# Side-chain preferences of a minibinder against an Aspergillus PCI domain-containing protein

The target was a PCI domain-containing protein from Aspergillus.

Target sequence: MDQIHTRAIEALQPFIHLANSNSATSPRFIANLITNATSNPHTYVFAELLETPTIQALRSPNTPEEFQGYLTLLEIFAWGTWQDYQTTPNLPSLSAEQALKLRLLSLLTLSATLKPLTYKTLMDALSISAPAELESLVTKAIYSSLITARLSPPPTLPS

Starting minibinder sequence: MSSEEIREFFERILRFIRREAREHGVDEEDVRNFRLYFMIFILLLLRDPRFARDFLREFRDFSDRIKRKYGIDEDFDRLMNELERLLN

In silico complex, binder last:
């Protein structure tokens, strides 16, 4: 059976496995897990990780505020945008890899919702000051995706 | 398509866009926006194909405006038809 056609190879699975493991016992371990998952160059979908009991346990009022910030960060990577990160207080700082990924995820969300879609509107939404930077971002995203995914061929009519 | 075939297609179309823009004197901003539409379409195909068809409609509309503004004819229509075939 061709595993490519059932579901795209999901780079998130090792992180979900760790979240469900016996090692996932402290808020610091979970914070590191979130950081690694959101820094990984091949991860783009985070809802399944977010839904794990281990990650959801960070919502407890007994969890220190620092670690609750990591839960909110993962929620932004899962469902939010670059602007949500910029306007939400008390979040962990992003590494260069995380900032790149959040901008890429935001680009995908905005491409479906932002009208009109132009250089200007997209650069404003992503806090990008130069067209060349936007083109570099999209190009990197495409080449990264080509490593881990395949286009479906157009349907061909059986003859 | 293999990853290599997709990469070759992507790079071929970028070269085609550059050539057509030069031949018809397309303004730099319009060339950049045209490339952006193409690149976002490819990214959607790779990451979230549910929206790729709706986005291609917007890209066609933009392409039609560029064609009218610069008098470009059938080559951009052929490009749009190539992209449509990727959805089917």
């Amino acid at each position: 059976m061709d595993q490519i056609h059932t579901r795209a190879i999901e780079a998130l699975q090792p992180f979900i496995h760790l979240a469900n493991s016996n090692s996932a016992t402290s808020p610091r371990f979970i914070a590191n897990l979130i950081t690694n998952a959101t820094s990984n160059p091949h991860t783009y979908v985070f809802a399944e990780l977010l839904e794990t009991p281990t990650i959801q346990a960070l919502r407890s009022p007994n969890t220190p505020e620092e670690f609750q910030g990591y839960l909110t960060l993962l929620e932004i990577f899962a469902w939010g945008t670059w602007q949500d990160y910029q306007t939400t207080p008390n979040l962990p700082s992003l590494s260069a890899e995380q900032a790149l990924k959040l901008r890429l995820l935001s680009l995908l969300t905005l491409s479906a919702t932002l009208k009109p879609l132009t250089y200007k509107t997209l650069m404003d939404a992503l806090s990008i000051s130069a067209p060349a930077e936007l083109e570099s971002l999209v190009t990197k995203a495409i080449y990264s995706s080509l490593i881990t995914a395949r286009l479906s061929p157009p349907p061909t009519l059986p003859s | 398509m293999s990853s290599e075939e997709i990469r070759e297609f992507f790079e071929r179309i970028l070269r085609f866009i550059r050539r057509e823009a030069r031949e018809h004197g397309v303004d730099e901003e319009d060339v950049r926006n045209f490339r952006l539409y193409f690149m976002i379409f490819i990214l959607l195909l790779l990451r979230d194909p549910r929206f790729a068809r709706d986005f291609l409609r917007e890209f066609r509309d933009f392409s039609d405006r560029i064609k009218r503004k610069y008098g470009i004819d059938e080559d951009f229509d052929r490009l749009m038809n190539e992209l449509e075939r990727l959805l089917n």

All structures and binding outcomes described here were computed, and none was measured in an experiment.

## The second helix and the C-terminus

The first mutant, I40H+L86V, was predicted to impair binding severely. Binder I40, in the second helix, had rested against target L117, whereas L86, in the fourth, only grazed target P154. The model could not place the mutant reliably. A polar histidine on a hydrophobic surface seemed the likelier cause, although the mutations were not separated. The starting design remained the parent sequence.

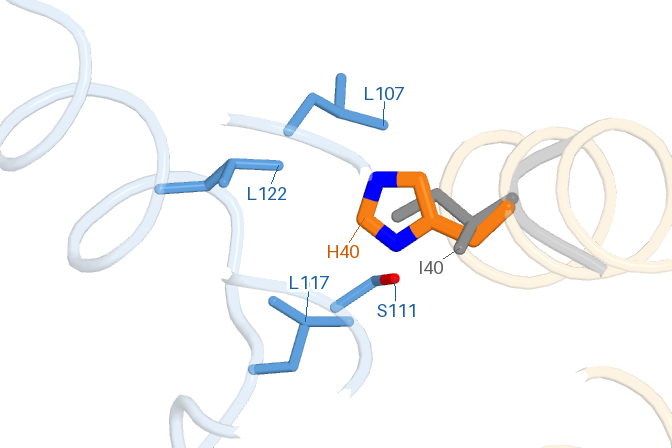
I40H near target L107, S111, L117 and L122, overlaid on the earlier pose, with the old side chain gray, the new one orange and target residues blue. Dashes in these pictures mark polar contacts in a single prediction; the text goes by what most predictions agree on, which may be fewer bonds.

Y37I+N88M scored below the parent sequence and was discarded. Binder Y37 had hydrogen-bonded to the backbone of target L117, which an isoleucine side chain cannot do, and the terminal N88 had brushed target P154 and P155. Neither replacement made a lasting contact, so the tyrosine was plausibly the greater loss.

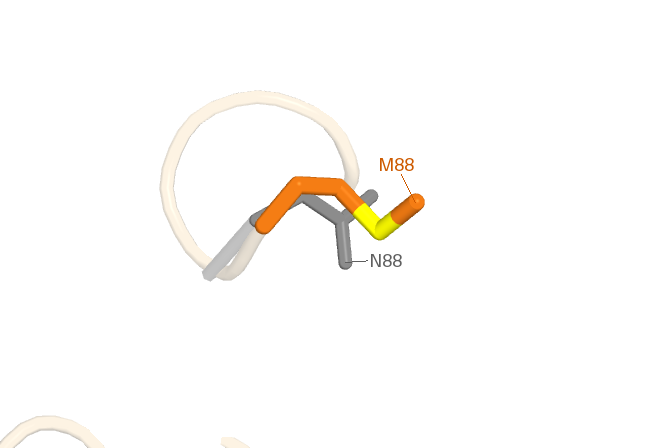
N88M, with the old binder overlaid on the new pose and no target residue close enough to be drawn.

R32Y+M39I was computed to be highly unfavorable and was dropped. In the second helix, R32 had lain against target Y119 and P131, and M39 against target V138, T139 and I142. No dependable pose emerged. A β-branched isoleucine may have fitted poorly where flexible methionine had reached, but the tyrosine could also have contributed.

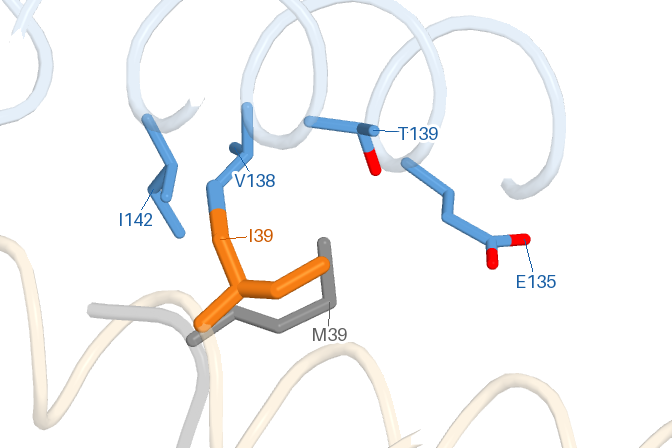
M39I beside target E135, V138, T139 and I142.

## The first helix and the rim around target Y119

I6L+R32E was expected to reduce affinity and was not retained. In the first helix, L6 still met target L146 but lost the contact I6 had made with target L151. Binder E32 kept target P131 but left Y119. Binder S3 also lost its hydrogen bond to the backbone of target L146, and M39 lost target T139, suggesting a looser fit along both helices.

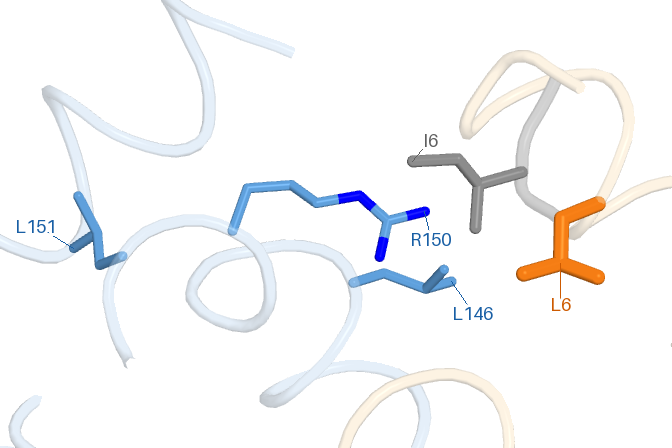
I6L beside target L146, R150 and L151.

By the model, E11W+L86I+N88L was less likely to bind, and the parent sequence stood. Binder E11 had hydrogen-bonded to target Y143, whereas tryptophan merely lay against it, and both C-terminal replacements lost their faint contacts. The pose shifted, separating binder F10 from target Y143 and breaking the S3 bond to target L146. Added bulk apparently did not compensate.

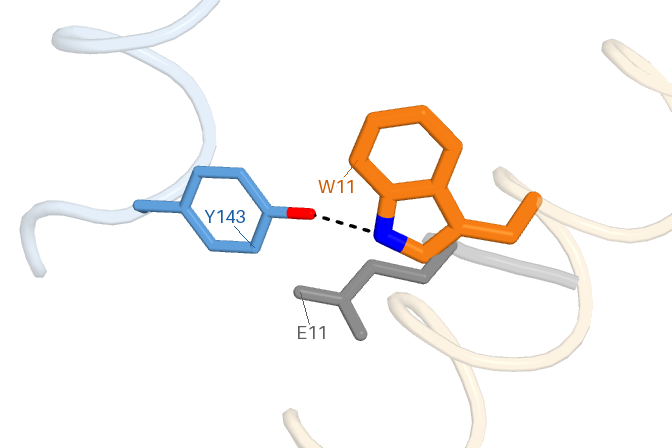
E11W beside target Y143.

R32Q+N33Q scored about level with the parent sequence, which was kept. Binder Q32 only skimmed target Y119, P131 and E135, while Q33 leaned on Y119 in place of the backbone hydrogen bond made by N33. In the shifted pose, binder L46 left target I142 and R7 approached the like-charged target R150. This rim thus seemed tolerant of neutral polar side chains.

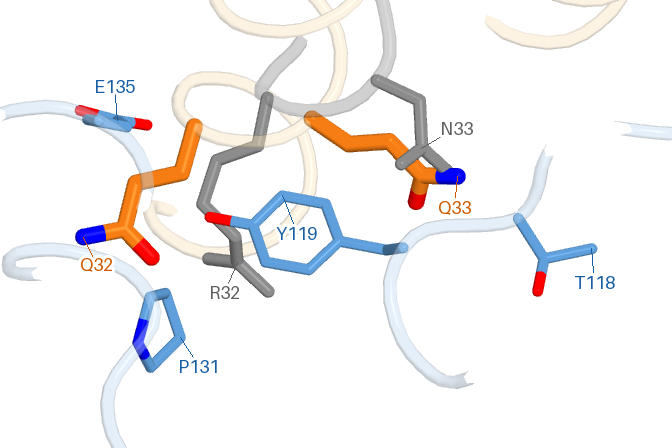
R32Q+N33Q beside target T118, Y119, P131 and E135.

R32E+N33S was predicted to impair binding and was set aside. Binder E32 left target Y119 and only brushed P131 and E135, the latter a possible source of repulsion, while the short S33 had no stable partner. The pose moved, and binder M39, I40 and L43 lost target V138, L117 and L108, respectively. Changes at the rim had apparently loosened the core.

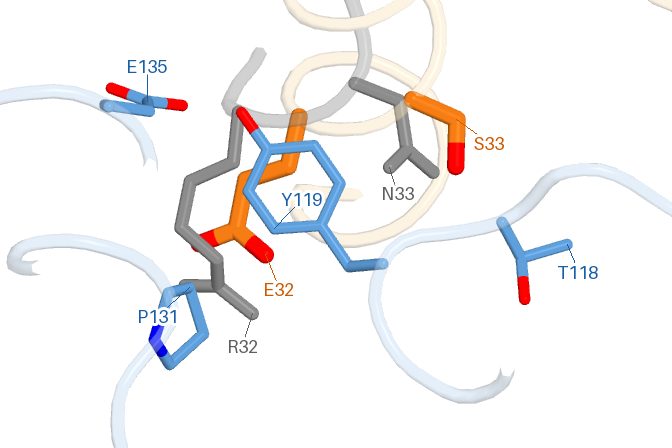
R32E+N33S beside target T118, Y119, P131 and E135.

## The hydrophobic surface around target I142

L43I+L86W was computed to be strongly unfavorable and was rejected. Binder L43, in the second helix, had nestled among target L108, A141 and I142, while L86 was peripheral. The mutant had no reliable placement. Branching nearer the backbone may have spoiled the fit at 43, or the large tryptophan may have disturbed the binder's own fold.

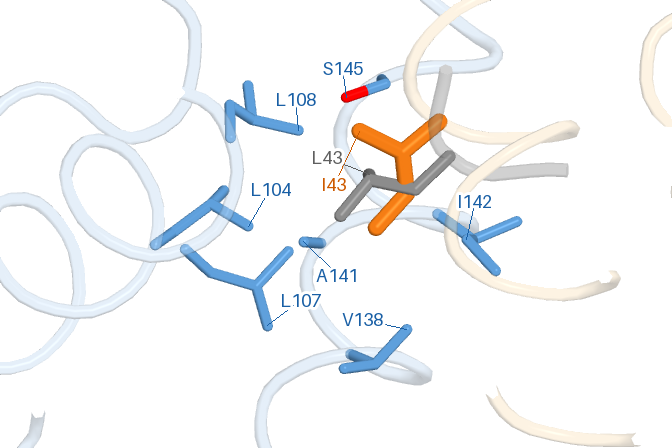
L43I among target L104, L107, L108, V138, A141, I142 and S145.

F10Y+R32F+E58N was predicted to improve binding and became the parent sequence. Binder Y10 preserved the phenylalanine's contacts with target I142 and Y143 and added packing and a hydrogen bond to target T139, which M39 no longer touched. F32 lay on target Y119 and P131, as arginine had. In the third helix, N58 gave up the salt bridge to target K115, and I40 moved from target L117 to S111. The new hydroxyl offered a plausible explanation, but its effect was not isolated.

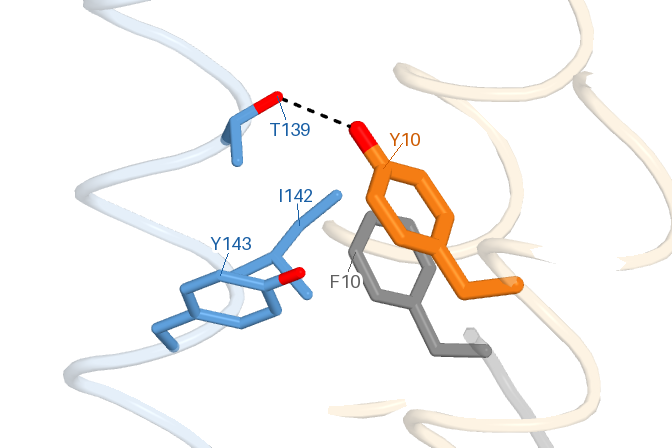
F10Y beside target T139, I142 and Y143.

R7Y+E29L+L46P scored far below the new parent sequence and was abandoned. Binder R7 had contacted target Y143, E29 target Y119, and L46 target I142, S145 and L146. No credible complex was obtained. Proline lacks the backbone amide hydrogen that a helix needs, so L46P may have distorted the end of the second helix while also removing a hydrophobic anchor.

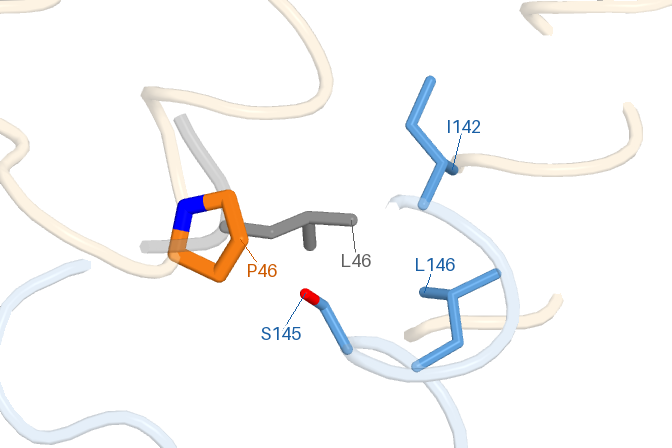
L46P overlaid on the earlier pose, beside target I142, S145 and L146.

## The third helix and the patch around target L108

F51R+A52S was expected to enhance affinity and was carried forward. Neither original residue, both in the third helix, had consistently reached the target. R51 hydrogen-bonded to target S111 and the backbone of L108 and lay against A112, while S52 stayed out of the interface. The arginine's length and hydrogen-bond donors probably outweighed the loss of contact between binder I40 and target S111.

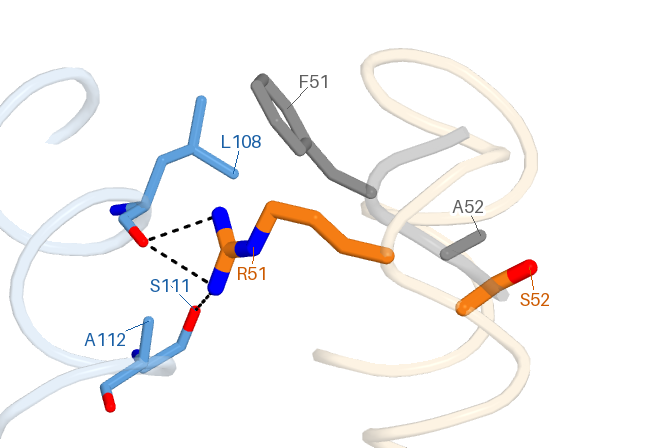
F51R+A52S beside target L108, S111 and A112.

I13T+D48L was computed to be favorable and supplied the next parent sequence. In the loop before the third helix, L48 settled on target L108, where aspartate had made no steady contact. In the first helix, T13 surrendered the isoleucine's contact with target L157. The pose shifted, bringing binder I40 onto target L107 and S111, and L43 onto target L104. Hydrogen bonds from binder Y37 to target L117 and from R51 to target S111 disappeared, suggesting that broader hydrophobic burial was worth more.

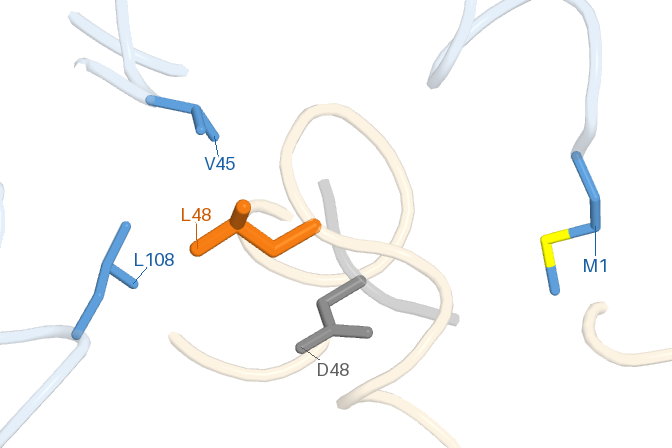
D48L beside target M1, V45 and L108.

P49V+F55Q was less likely to bind, by the model, and was not adopted. In the third helix, V49 touched target M1 as proline had, but Q55 scarcely reached target S111 and L117, which the phenyl ring had covered. A shift in pose restored the Y37 and R51 hydrogen bonds, yet binder I40, L43 and L44 lost target L107, L104 and L108, respectively. Packing again appeared to matter more.

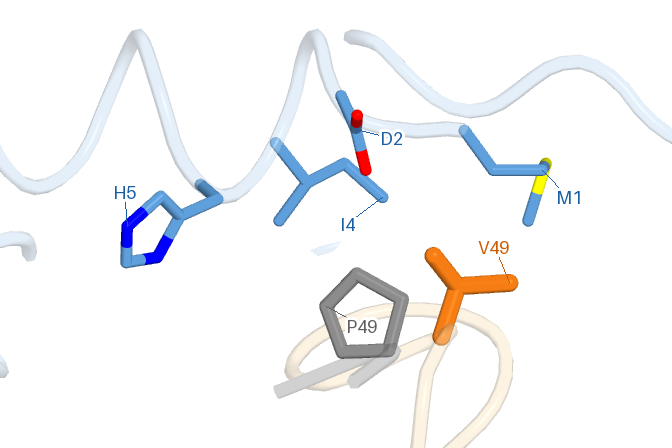
P49V beside target M1, D2, I4 and H5.

For N33E+R50L, predicted binding was essentially unchanged, so the parent sequence stayed. Binder E33 kept target T118 but lost the hydrogen bond to the Y119 backbone, and the salt bridge between binder E29 and target K120 vanished. L50 sat against target H5, which arginine had only grazed. These changes may have offset one another, or each may have mattered little.

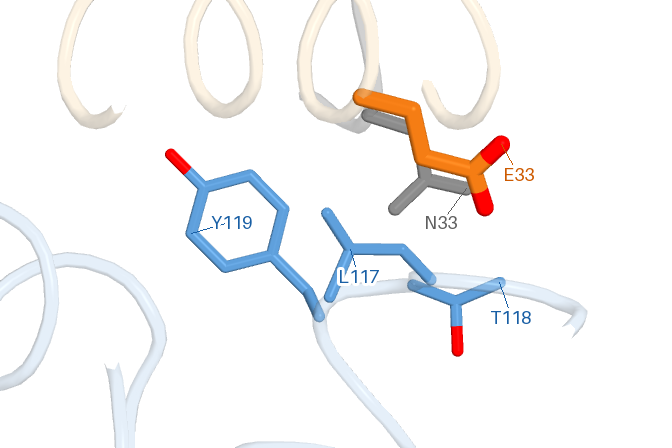
N33E beside target L117, T118 and Y119.

L44Y+R51E was predicted to impair binding and was discarded. Binder Y44 retained the leucine's packing on target L108 and added hydrogen bonds to its backbone and to target S111. E51, unable to donate the arginine's bond to that backbone, disengaged. The contacts alone did not explain the decline, although reversing the charge at 51 may have been costly.

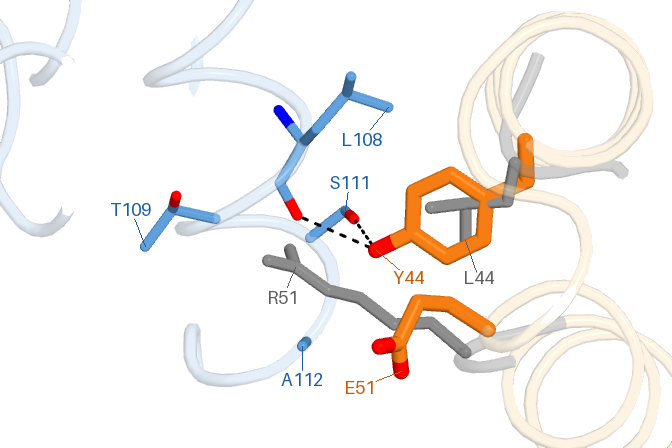
L44Y+R51E beside target L108, T109, S111 and A112.

## Along the second helix

F32G+L43S was expected to reduce affinity sharply and was not kept. Binder G32 hardly met target Y119. Whereas L43 had filled the space among target L104, L108, V138, A141 and I142, serine only skimmed L108, V138 and I142. Binder I40 regained target L117, but Y10 lost target Y143, L36 lost target L134, and the E29 salt bridge broke. An underfilled pocket and a helix weakened by glycine were both plausible causes.

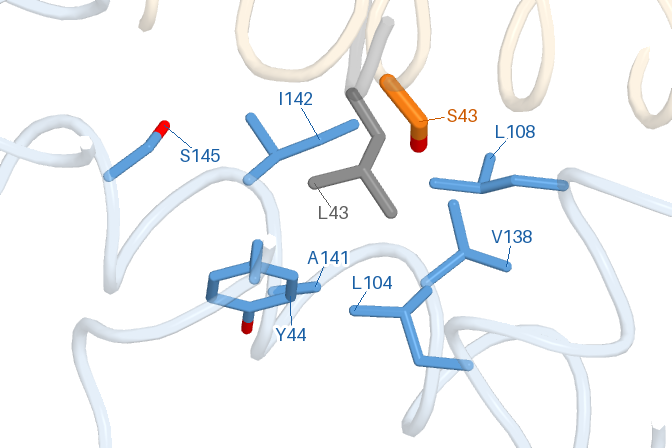
L43S among target Y44, L104, L108, V138, A141, I142 and S145.

N33Y+L44I scored below the parent sequence and was rejected. Binder Y33 kept target T118 and the Y119 backbone bond while adding packing on Y119, and I44 still met target L108. Binder F32 gained target E135, but L36 lost target Y119, and the salt bridges from E29 to target K120 and from R35 to target E135 were lost. The larger ring may have crowded its neighbors.

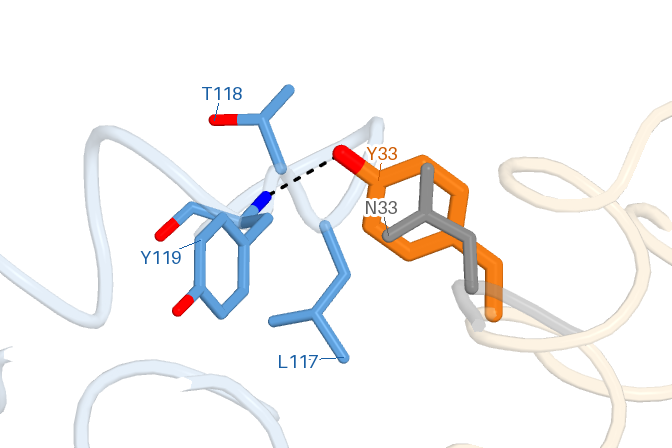
N33Y beside target L117, T118 and Y119.

## The final complex and the target's preferences

The best design carried F10Y+I13T+R32F+D48L+F51R+A52S+E58N. It scored far above the starting design, and its interface was predicted with confidence.

Final minibinder sequence: MSSEEIREFYERTLRFIRREAREHGVDEEDVFNFRLYFMIFILLLLRLPRRSRDFLRNFRDFSDRIKRKYGIDEDFDRLMNELERLLN

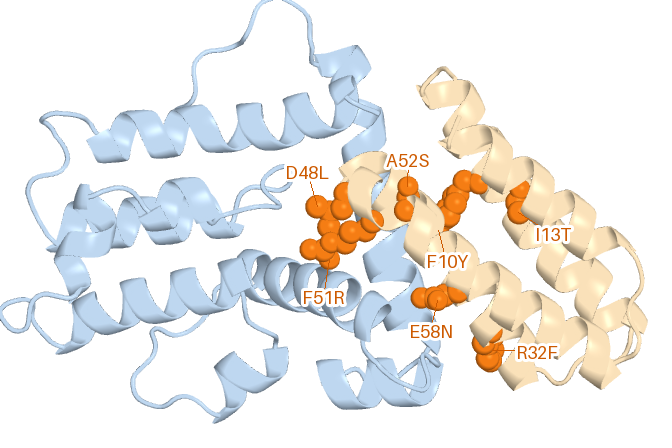
The whole final complex, with the target pale blue, the binder pale orange and side chains that differ from the start as orange spheres.

The predictions favored a hydrophobic second helix, with binder L36, M39, I40, L43 and L46 covering the target surface that included L104, L107, L108, L122, V138 and I142. Leucine at 43 occupied the central pocket. Binder L44 and L48 extended the coverage of target L108, and F55 covered target S111 and L117.

Around this core, the favored design had a tyrosine at 10 bonding to target T139, a glutamate at 11 bonding to target Y143, and an arginine at 51 reaching the backbone of target L108. Binder Y37 and F32 lay on target L117 and Y119, respectively, while E29 and R35 paired with target K120 and E135. Position 33 tolerated glutamine or glutamate, and the salt bridge from position 58 appeared dispensable.

Because mutations were always combined, individual assignments remained inferences. With that reservation, the predictions argued against polar residues at 40, 43 or 55, isoleucine at 39 or 43, glycine or proline in the second helix, and glutamate at 32 or 51. They also gave no support to bulky rings at 11 or 33, or to gaining hydrogen bonds at the expense of hydrophobic packing.